# Lecture Notes: An Antibody Fv Against a Bacterial Metal-Dependent Transcriptional Regulator

The target is a metal-dependent transcriptional regulator from Bacteria.

Target sequence: MTPKREDYLKLIFELGGDEVKVNNKQIVSGLDVSAASVSEMISKLVKEDLVEHSPYQGVQLTEKGLKKASTLIRKHRIWEVFLVEHLNYTWND

Starting antibody, heavy and light variable domains, each chain numbered sequentially: VH: EVQLVESGGGLVQPGGSLRLSCAASGFTSKAFSMSWVRQAPGKGPEWVANINGQGDETHYVDSVKGRFTISRDNAKNSLYLQMNSLRAEDTAVYYCARRDLRVRVYDYWGQGTLVTVSS VL: DIQMTQSPSSLSASVGDRVTVTCRASEFINFFLNWYQQKPGKAPKVLIYAASNLQSGVPSRFSGSGSGTDFTLTISSLQPEDFATYYCQQSLGRPATFGQGTKLEIK

Predicted complex (target, then binder):
Amino acid sequence: MTPKREDYLKLIFELGGDEVKVNNKQIVSGLDVSAASVSEMISKLVKEDLVEHSPYQGVQLTEKGLKKASTLIRKHRIWEVFLVEHLNYTWND
Amino acid sequence: EVQLVESGGGLVQPGGSLRLSCAASGFTSKAFSMSWVRQAPGKGPEWVANINGQGDETHYVDSVKGRFTISRDNAKNSLYLQMNSLRAEDTAVYYCARRDLRVRVYDYWGQGTLVTVSS
Amino acid sequence: DIQMTQSPSSLSASVGDRVTVTCRASEFINFFLNWYQQKPGKAPKVLIYAASNLQSGVPSRFSGSGSGTDFTLTISSLQPEDFATYYCQQSLGRPATFGQGTKLEIK
Repeated sequence: MTPKREDYLKLIFELGGDEVKVNNKQIVSGLDVSAASVSEMISKLVKEDLVEHSPYQGVQLTEKGLKKASTLIRKHRIWEVFLVEHLNYTWND
Repeated sequence: EVQLVESGGGLVQPGGSLRLSCAASGFTSKAFSMSWVRQAPGKGPEWVANINGQGDETHYVDSVKGRFTISRDNAKNSLYLQMNSLRAEDTAVYYCARRDLRVRVYDYWGQGTLVTVSS
Repeated sequence: DIQMTQSPSSLSASVGDRVTVTCRASEFINFFLNWYQQKPGKAPKVLIYAASNLQSGVPSRFSGSGSGTDFTLTISSLQPEDFATYYCQQSLGRPATFGQGTKLEIK
């Protein structure tokens, strides 16, 4: 039941991690895992050249990480994010 | 409603400079990445530069690196493109475009401002 | 860079026709492909995102399909306002890249 490196890559991608830095707190919340587990996994992903880590700012996907993450994303998950944003957009505007 | 209005285009000689502006309204600008996308006459659009919502991450197409600088002022809901060392091949209509980061699409575009680089 | 190749470069069609435009990516982009419509003197306007999702306000005669590297935009019954240039754009790789366009002209 422990999230795997693929789960981390998918989450980072879904948070826009090719254009923005994703901090550890966002990952802790998104995967419901400890900060220690996040730090350990980020270290592995950096070693594999799948993310770059900027101290105090977070992680961002490399070109290699982006390509790998993109193969893991399912279309209906994009629909779920879009629906939440669309509803918030129409309700809040 | 979402609106994007570009300004600052014009005729300039090679080697010259221009600063483009984009006034945004109808949305919280810091929540979105913004891009400059240009279109040369008779050609398809070409992405030029992107800046994230906070303004601290920027990316450029290789042909403009070191010459162009994208910036934003979120307090004024404005996006800028400083263009230096202009070349004839930079001639294009320049659009500012809002990027919806989650669905990864340019969902709103301004009407564009023409930059002509000619002797 | 991921190159996007559109086909055809132009076509002529009549009101009421079914029209199909294709787009091929030089490498796998999953479903991260958008379609835009551009009329003369205007900015591009998004029609389809994520290969097949219709943008709000776009008529249902527009549809998109495909995944991986091969994508199709279809207009089921062409209307006078649909004469424009259509661009595909991949939204996966850096930099974002567009096709050279397909110009749809009235016959």

Nothing here has been measured in the laboratory: the structures and the binding outcomes alike are computed predictions.

Step 1. The starting design is the first baseline, and two light-chain swaps are made together: Asn53 to Val in CDR-L2 and Leu92 to Trp in CDR-L3. Asn53 makes only slight contact with target Lys75 and Trp79, while Leu92 packs against target Leu66 and Ser70. Predicted binding is reduced, so the baseline stays. The model gives no reliable placement for the variant, so its new contacts are unknown. One possible reason is that Trp is too bulky for the space Leu92 fills, but the pair cannot be separated.

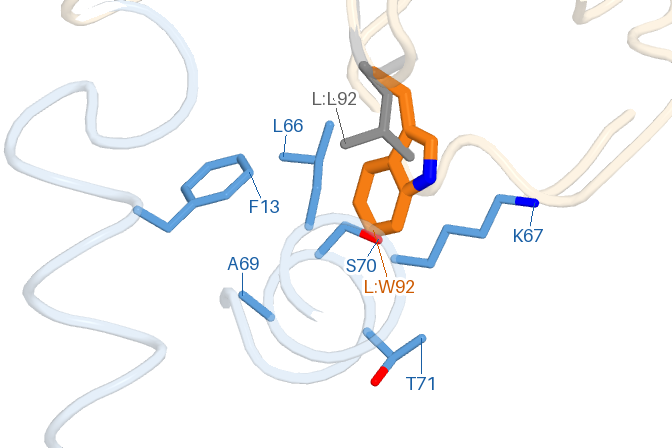
Light Leu92 to Trp, with the old side chain in gray, the new one in orange and target residues including Phe13, Leu66 and Ser70 in blue, the variant laid onto the earlier design's pose. The close-ups each come from a single predicted structure, whose polar contacts are dashed; the discussion ignores those that don't recur across predictions.

Step 2. The swaps are heavy Asn52 to Phe in CDR-H2 and light Arg94 to Phe in CDR-L3. Asn52 lightly touches target Glu19 and Val20; the Arg94 side chain hydrogen-bonds to the backbone of target Asp18. This variant is predicted to bind worse, and the baseline is kept. Its pose is too uncertain to read contacts from. Both swaps replace a polar side chain with a greasy one beside acidic target residues, which may be the trouble, though neither can be blamed alone.

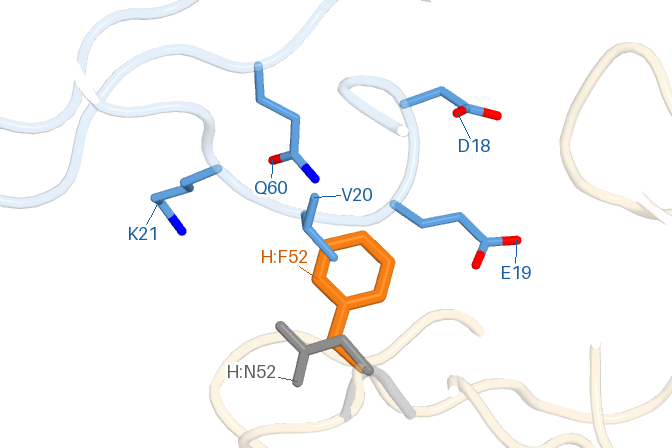
Heavy Asn52 to Phe near target Asp18, Glu19 and Val20, the variant laid onto the earlier design's pose.

Step 3. Two heavy-chain swaps come next: Ser33 to Asn in CDR-H1 and Val103 to Phe in CDR-H3. Ser33 hydrogen-bonds to target Glu19, and Val103 packs on target Phe82. Predicted binding is unchanged, and neither swap is carried forward. The binder shifts in the model: Asn33 now only grazes Glu19 and Val20, Phe103 packs on target Ile78 and Trp79 instead, and heavy Leu101 loses its packing on Gly16. The new aromatic contacts may offset what is lost.

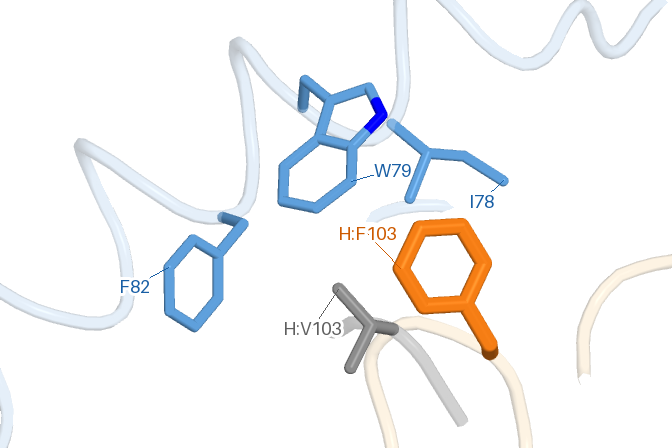
Heavy Val103 to Phe near target Ile78, Trp79 and Phe82.

Step 4. A single swap, heavy Leu101 to Val, trims a CDR-H3 side chain that packs on target Gly16, Glu19 and Val20. Predicted binding is essentially unchanged, and the baseline remains as it was. Val101 packs on the same three residues, and light Tyr49 gains packing on target Trp79. Both side chains are nonpolar, so the slightly smaller one probably does much the same job.

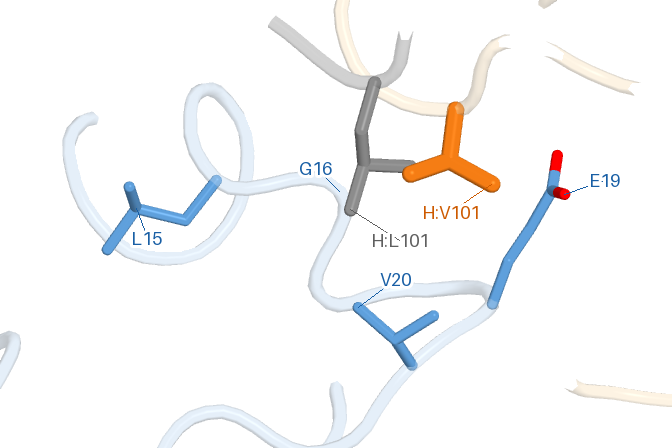
Heavy Leu101 to Val near target Gly16, Glu19 and Val20.

Step 5. Heavy Val105 to Met is also tested alone. Val105 lies in CDR-H3 but has no steady contact with the target. The variant is predicted to bind about as well as the baseline, which is retained. Met105 finds no steady target contact either, so a neutral result is unsurprising.

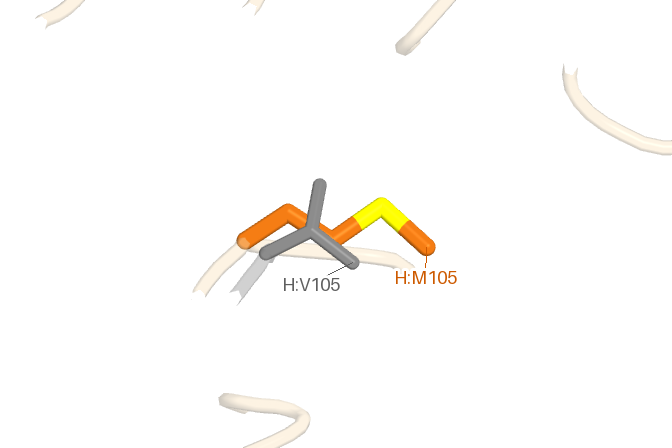
Heavy Val105 to Met, with no target residue close enough to be drawn.

Step 6. Heavy Arg102 to Tyr in CDR-H3 is paired with light Phe31 to Glu in CDR-L1. Arg102 packs on target Glu85 and forms a salt bridge with it. Phe31 packs on target Ile73, Arg74, Lys75 and Ile78. Predicted binding is reduced, and both swaps are dropped. No dependable pose emerges. The first swap removes a charge that pairs with Glu85 and the second removes an aromatic ring; either loss could matter, and this step does not tell them apart.

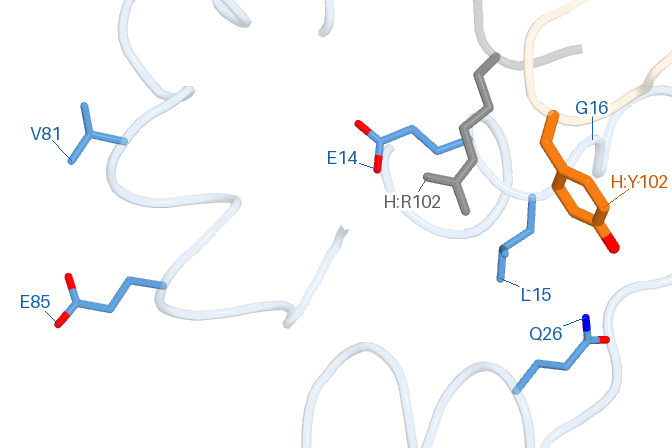
Heavy Arg102 to Tyr near target Glu14, Leu15 and Glu85.

Step 7. Heavy Arg99 to Ile in CDR-H3 is combined with light Asn53 to Ser in CDR-L2. Arg99 packs on target Glu19 and forms a salt bridge with it; Asn53 is in slight contact with Lys75 and Trp79. The pair is predicted to bind worse, leaving the baseline in place. The modelled complex is not settled enough to show new contacts. Ile cannot carry the positive charge that Arg99 offers Glu19, a likely contributor, but Ser53 may also play a part.

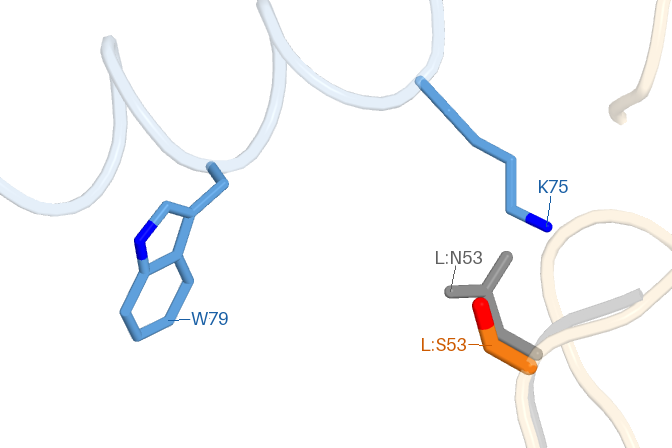
Light Asn53 to Ser near target Lys75 and Trp79.

Step 8. Arg99 of the heavy chain is swapped again, this time to Pro, alongside light Asn30 to Asp in CDR-L1. Arg99 has the same salt bridge to target Glu19, and the Asn30 side chain hydrogen-bonds to the backbone of target Ser70 and Ile73. Again predicted binding is reduced, and the baseline does not move. The model cannot place this variant with confidence. Like Ile, Pro lacks the charge to pair with Glu19, which fits the result, but the accompanying swap prevents a firm verdict.

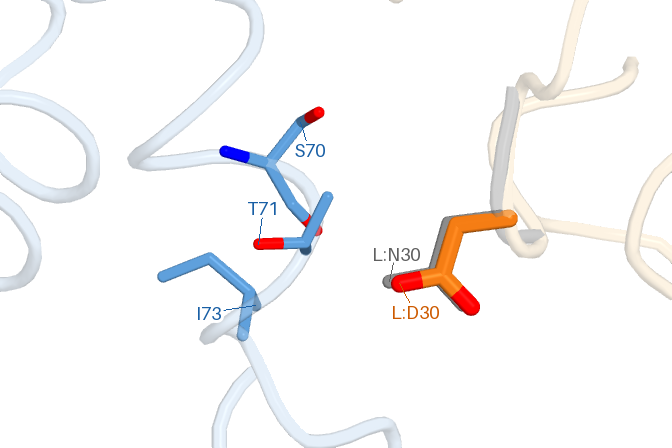
Light Asn30 to Asp near target Ser70, Thr71 and Ile73, the variant laid onto the earlier design's pose.

Step 9. Light Ser52 to Thr is a lone swap in CDR-L2, where Ser52 hydrogen-bonds to target Lys75. Predicted binding is unchanged, so Ser52 stays in the baseline. Thr52 keeps the hydrogen bond to Lys75. Both residues carry a hydroxyl group, which probably explains why they are interchangeable here.

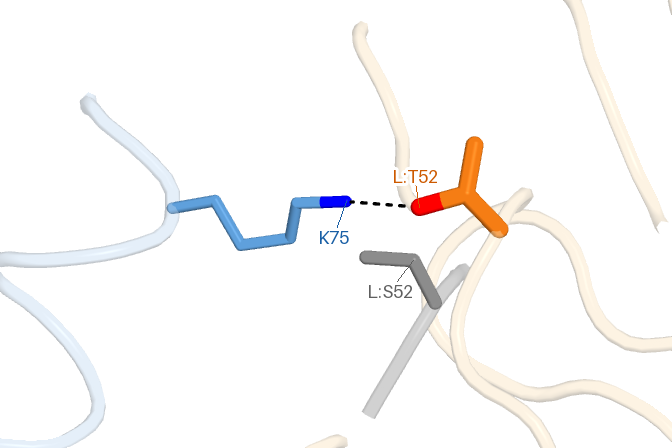
Light Ser52 to Thr near target Lys75.

Step 10. Light Tyr49 to Asp changes a framework residue that packs on target Phe82. The outcome is no clear change in predicted binding, and the baseline keeps Tyr49. Asp49 has no steady target contact, the pose shifts, and heavy Leu101 stops packing on Gly16. The packing on Phe82 therefore seems to contribute little.

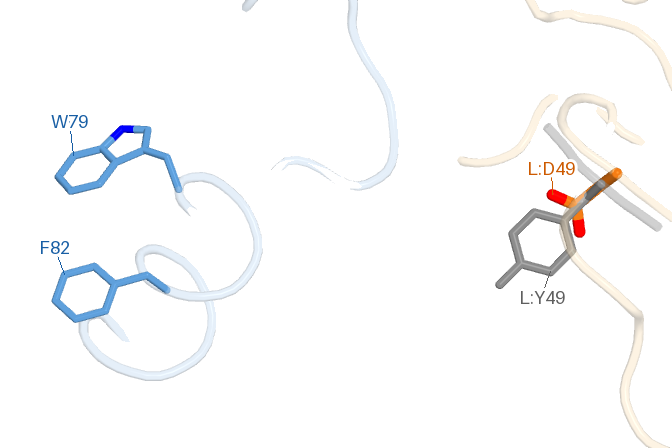
Light Tyr49 to Asp near target Trp79 and Phe82.

Step 11. Heavy Gly53 to Pro is a single swap in CDR-H2, at a position with no steady target contact. Predicted binding is improved, and the Pro53 design becomes the new baseline. Pro53 packs on target Val20. The pose moves, and heavy Leu101 no longer packs on Gly16. A nonpolar side chain meeting a nonpolar target residue, where Gly had none to offer, is the likely gain.

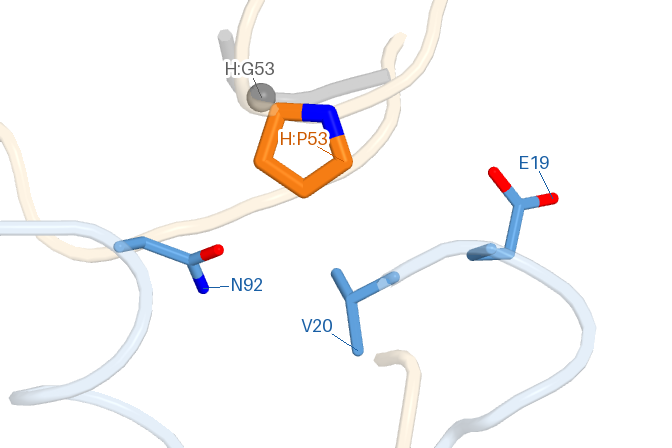
Heavy Gly53 to Pro near target Glu19, Val20 and Asn92, the old binder laid onto the new pose.

Step 12. On this Pro53 baseline, heavy Phe32 to Trp in CDR-H1 is joined by light Asn30 to Tyr in CDR-L1. Phe32 has no steady target contact; the Asn30 side chain hydrogen-bonds to the backbone of Ser70 and Ile73. Predicted binding is greatly reduced, and both swaps are rejected. With no trustworthy pose, the contacts cannot explain the size of the drop. Tyr is much larger than Asn and may not fit at position 30, but Trp32 could share the blame.

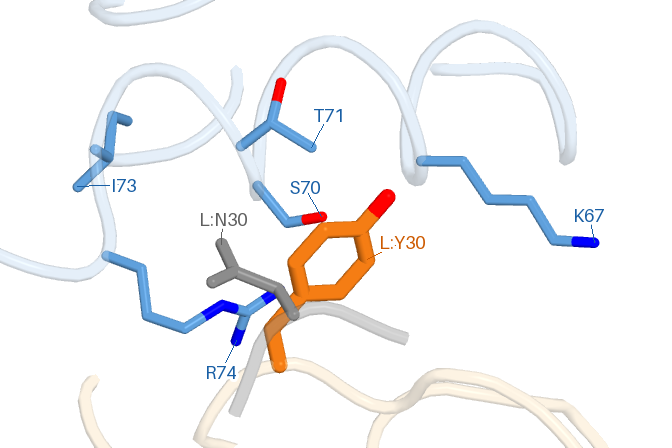
Light Asn30 to Tyr near target Lys67, Ser70 and Ile73.

Step 13. Light Phe31 to Ile is tried by itself in CDR-L1. Phe31 packs on target Ile73, Arg74, Lys75 and Ile78. The variant is predicted to bind worse, and Phe31 is retained. Its pose is unreliable, so any contacts of Ile31 remain unknown. Because Ile is also nonpolar, greasiness alone seems insufficient; the flat aromatic ring of Phe probably matters.

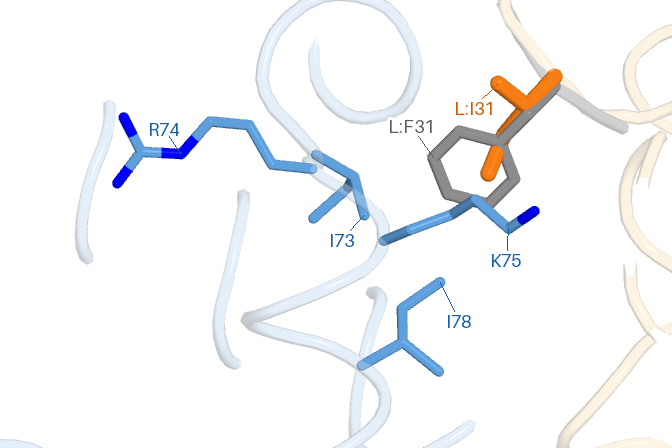
Light Phe31 to Ile near target Ile73, Arg74, Lys75 and Ile78, the variant laid onto the earlier design's pose.

Step 14. Two neighbors in CDR-L3 change together: light Gly93 to Phe and light Arg94 to His. In the current baseline, Gly93 has no steady target contact, and Arg94 only brushes target Asp18 and Glu63. Predicted binding is much improved, and both swaps enter the baseline. Phe93 packs on target Leu66 and Lys67, while His94 hydrogen-bonds to target Glu19. Elsewhere, heavy Arg99 gains a salt bridge with Asp18, and the heavy Arg104 side chain a hydrogen bond to the backbone of Phe13. The added aromatic packing and polar contacts fit the gain, but the pair shares the credit.

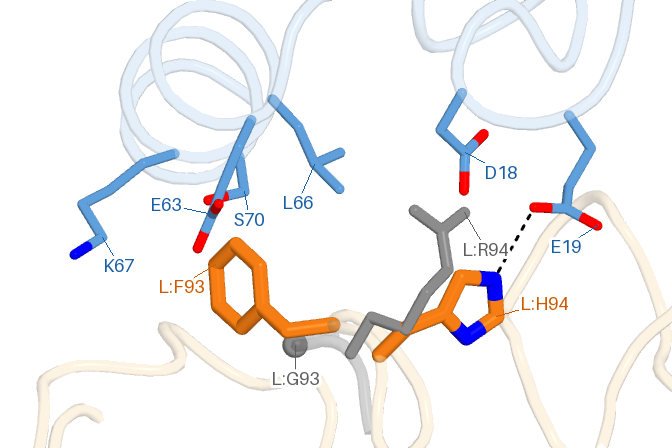
Light Gly93 to Phe and light Arg94 to His near target Glu19, Leu66 and Lys67.

Step 15. Heavy Leu101 to Val returns, now with light His94 to Arg. Leu101 packs on target Glu19, and His94 hydrogen-bonds to it. Predicted binding is reduced, so the baseline holds. Val101 packs on Gly16, Glu19 and Val20, and heavy Arg102 gains packing on Leu15. However, Arg94 only skims Asp18 and Glu19, heavy Asn52 loses its hydrogen bond to the Glu19 backbone and its packing there, and heavy Arg99 loses its salt bridge with Asp18. Fewer polar contacts at these acidic residues may explain the decline. Val101 alone was neutral on an earlier baseline, which points towards position 94 without proving it.

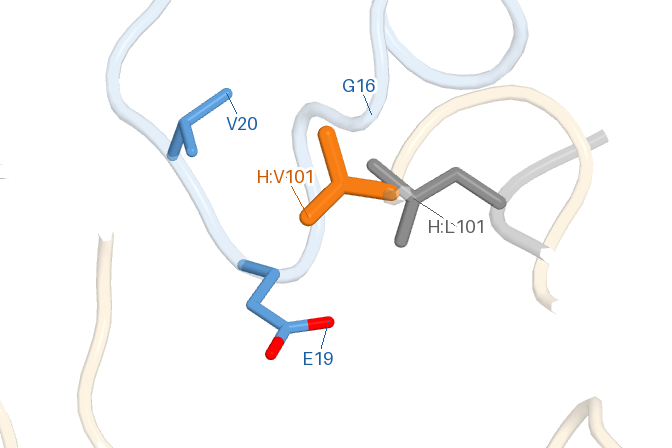
Heavy Leu101 to Val near target Gly16, Glu19 and Val20.

Step 16. Heavy Ser29 to Phe in CDR-H1 accompanies heavy Glu57 to Gln in CDR-H2. Ser29 has no steady target contact, and Glu57 hydrogen-bonds to target Gln60. Predicted binding is unchanged, and the baseline is kept. Phe29 also makes no steady contact, and Gln57 preserves the hydrogen bond to Gln60. Light Phe31 and Phe32 lose packing on Ile78, without a visible penalty. Gln60 is uncharged, so a polar partner probably suffices there.

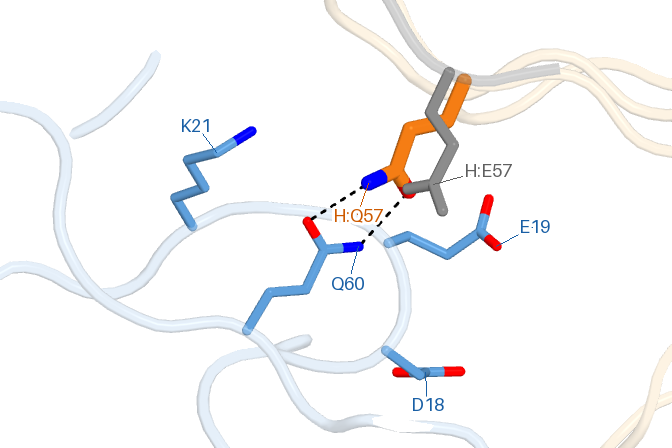
Heavy Glu57 to Gln near target Glu19, Lys21 and Gln60.

Step 17. Light Glu27 to Thr in CDR-L1 is paired with light Leu92 to Gln in CDR-L3. Glu27 forms a salt bridge with target Lys67, and Leu92 packs on Phe13 and Ser70. Predicted binding is greatly reduced, and the baseline stands. Thr27 has no steady target contact; Gln92 packs on and hydrogen-bonds to Ser70 but no longer packs on Phe13. The pose shifts, and heavy Arg99 loses Asp18, light Phe28 loses Thr71, and light Phe32 loses Ile78. Losing a charge pair and a nonpolar contact together plausibly accounts for the fall, in unknown proportions.

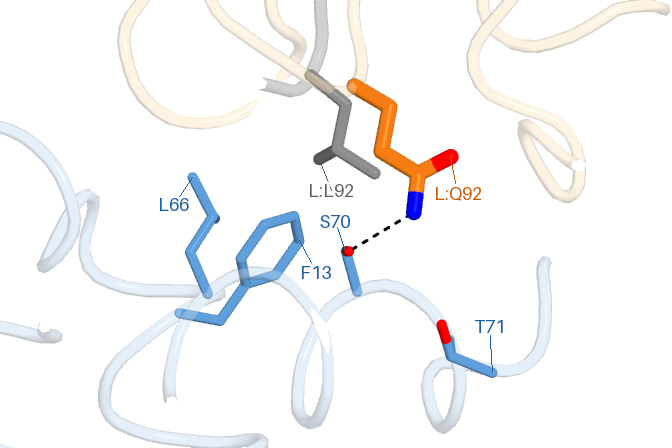
Light Leu92 to Gln near target Phe13, Leu66 and Ser70.

The best design overall is the baseline set in step 14, carrying heavy Pro53, light Phe93 and light His94. It is predicted to bind far better than the starting antibody.

Final antibody, heavy and light variable domains: VH: EVQLVESGGGLVQPGGSLRLSCAASGFTSKAFSMSWVRQAPGKGPEWVANINPQGDETHYVDSVKGRFTISRDNAKNSLYLQMNSLRAEDTAVYYCARRDLRVRVYDYWGQGTLVTVSS VL: DIQMTQSPSSLSASVGDRVTVTCRASEFINFFLNWYQQKPGKAPKVLIYAASNLQSGVPSRFSGSGSGTDFTLTISSLQPEDFATYYCQQSLFHPATFGQGTKLEIK

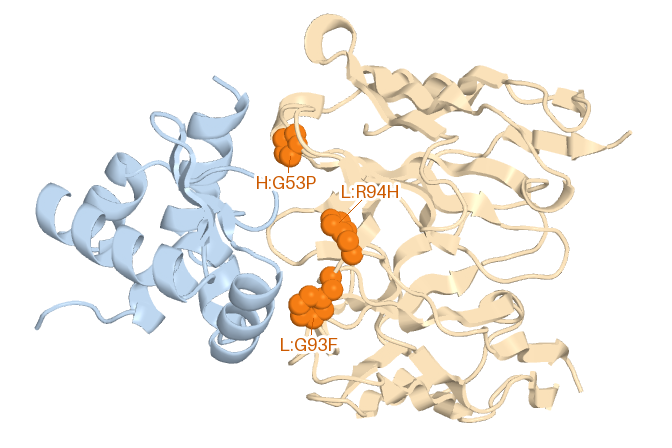
The whole final complex, with the target in pale blue, the binder in pale orange and the side chains that differ from the start as orange spheres.

What this target wants from a binder, as far as the predictions favor it, begins with an aromatic side chain at light position 31, against Ile73, Arg74, Lys75 and Ile78. Ile fails there alone, and Glu fails in a pair. Heavy position 53 favors Pro, whose benefit on Val20 was seen in isolation. Light positions 93 and 94 favor Phe and His as a pair, reaching Leu66, Lys67 and Glu19; their separate shares are unknown.

Around the acidic residues Asp18 and Glu19, the predictions favor positive or polar side chains. Heavy Arg99 is the clearest candidate to keep, since both variants lacking it do worse, though each carried a second swap. Arg at light position 94 is not an equal substitute for His, so positive charge alone is no guarantee. Near Lys67, a negative residue at light position 27 is sensible, as is a nonpolar one at light position 92 against Phe13; both rest on paired swaps.

Some positions are forgiving: light 52 accepts Ser or Thr, heavy 101 accepted Val when changed alone, and light 49 and heavy 105 tolerated their single swaps. What to avoid is giving up the aromatic ring at light 31, and, more tentatively, removing charge at heavy 99 or enlarging light Asn30.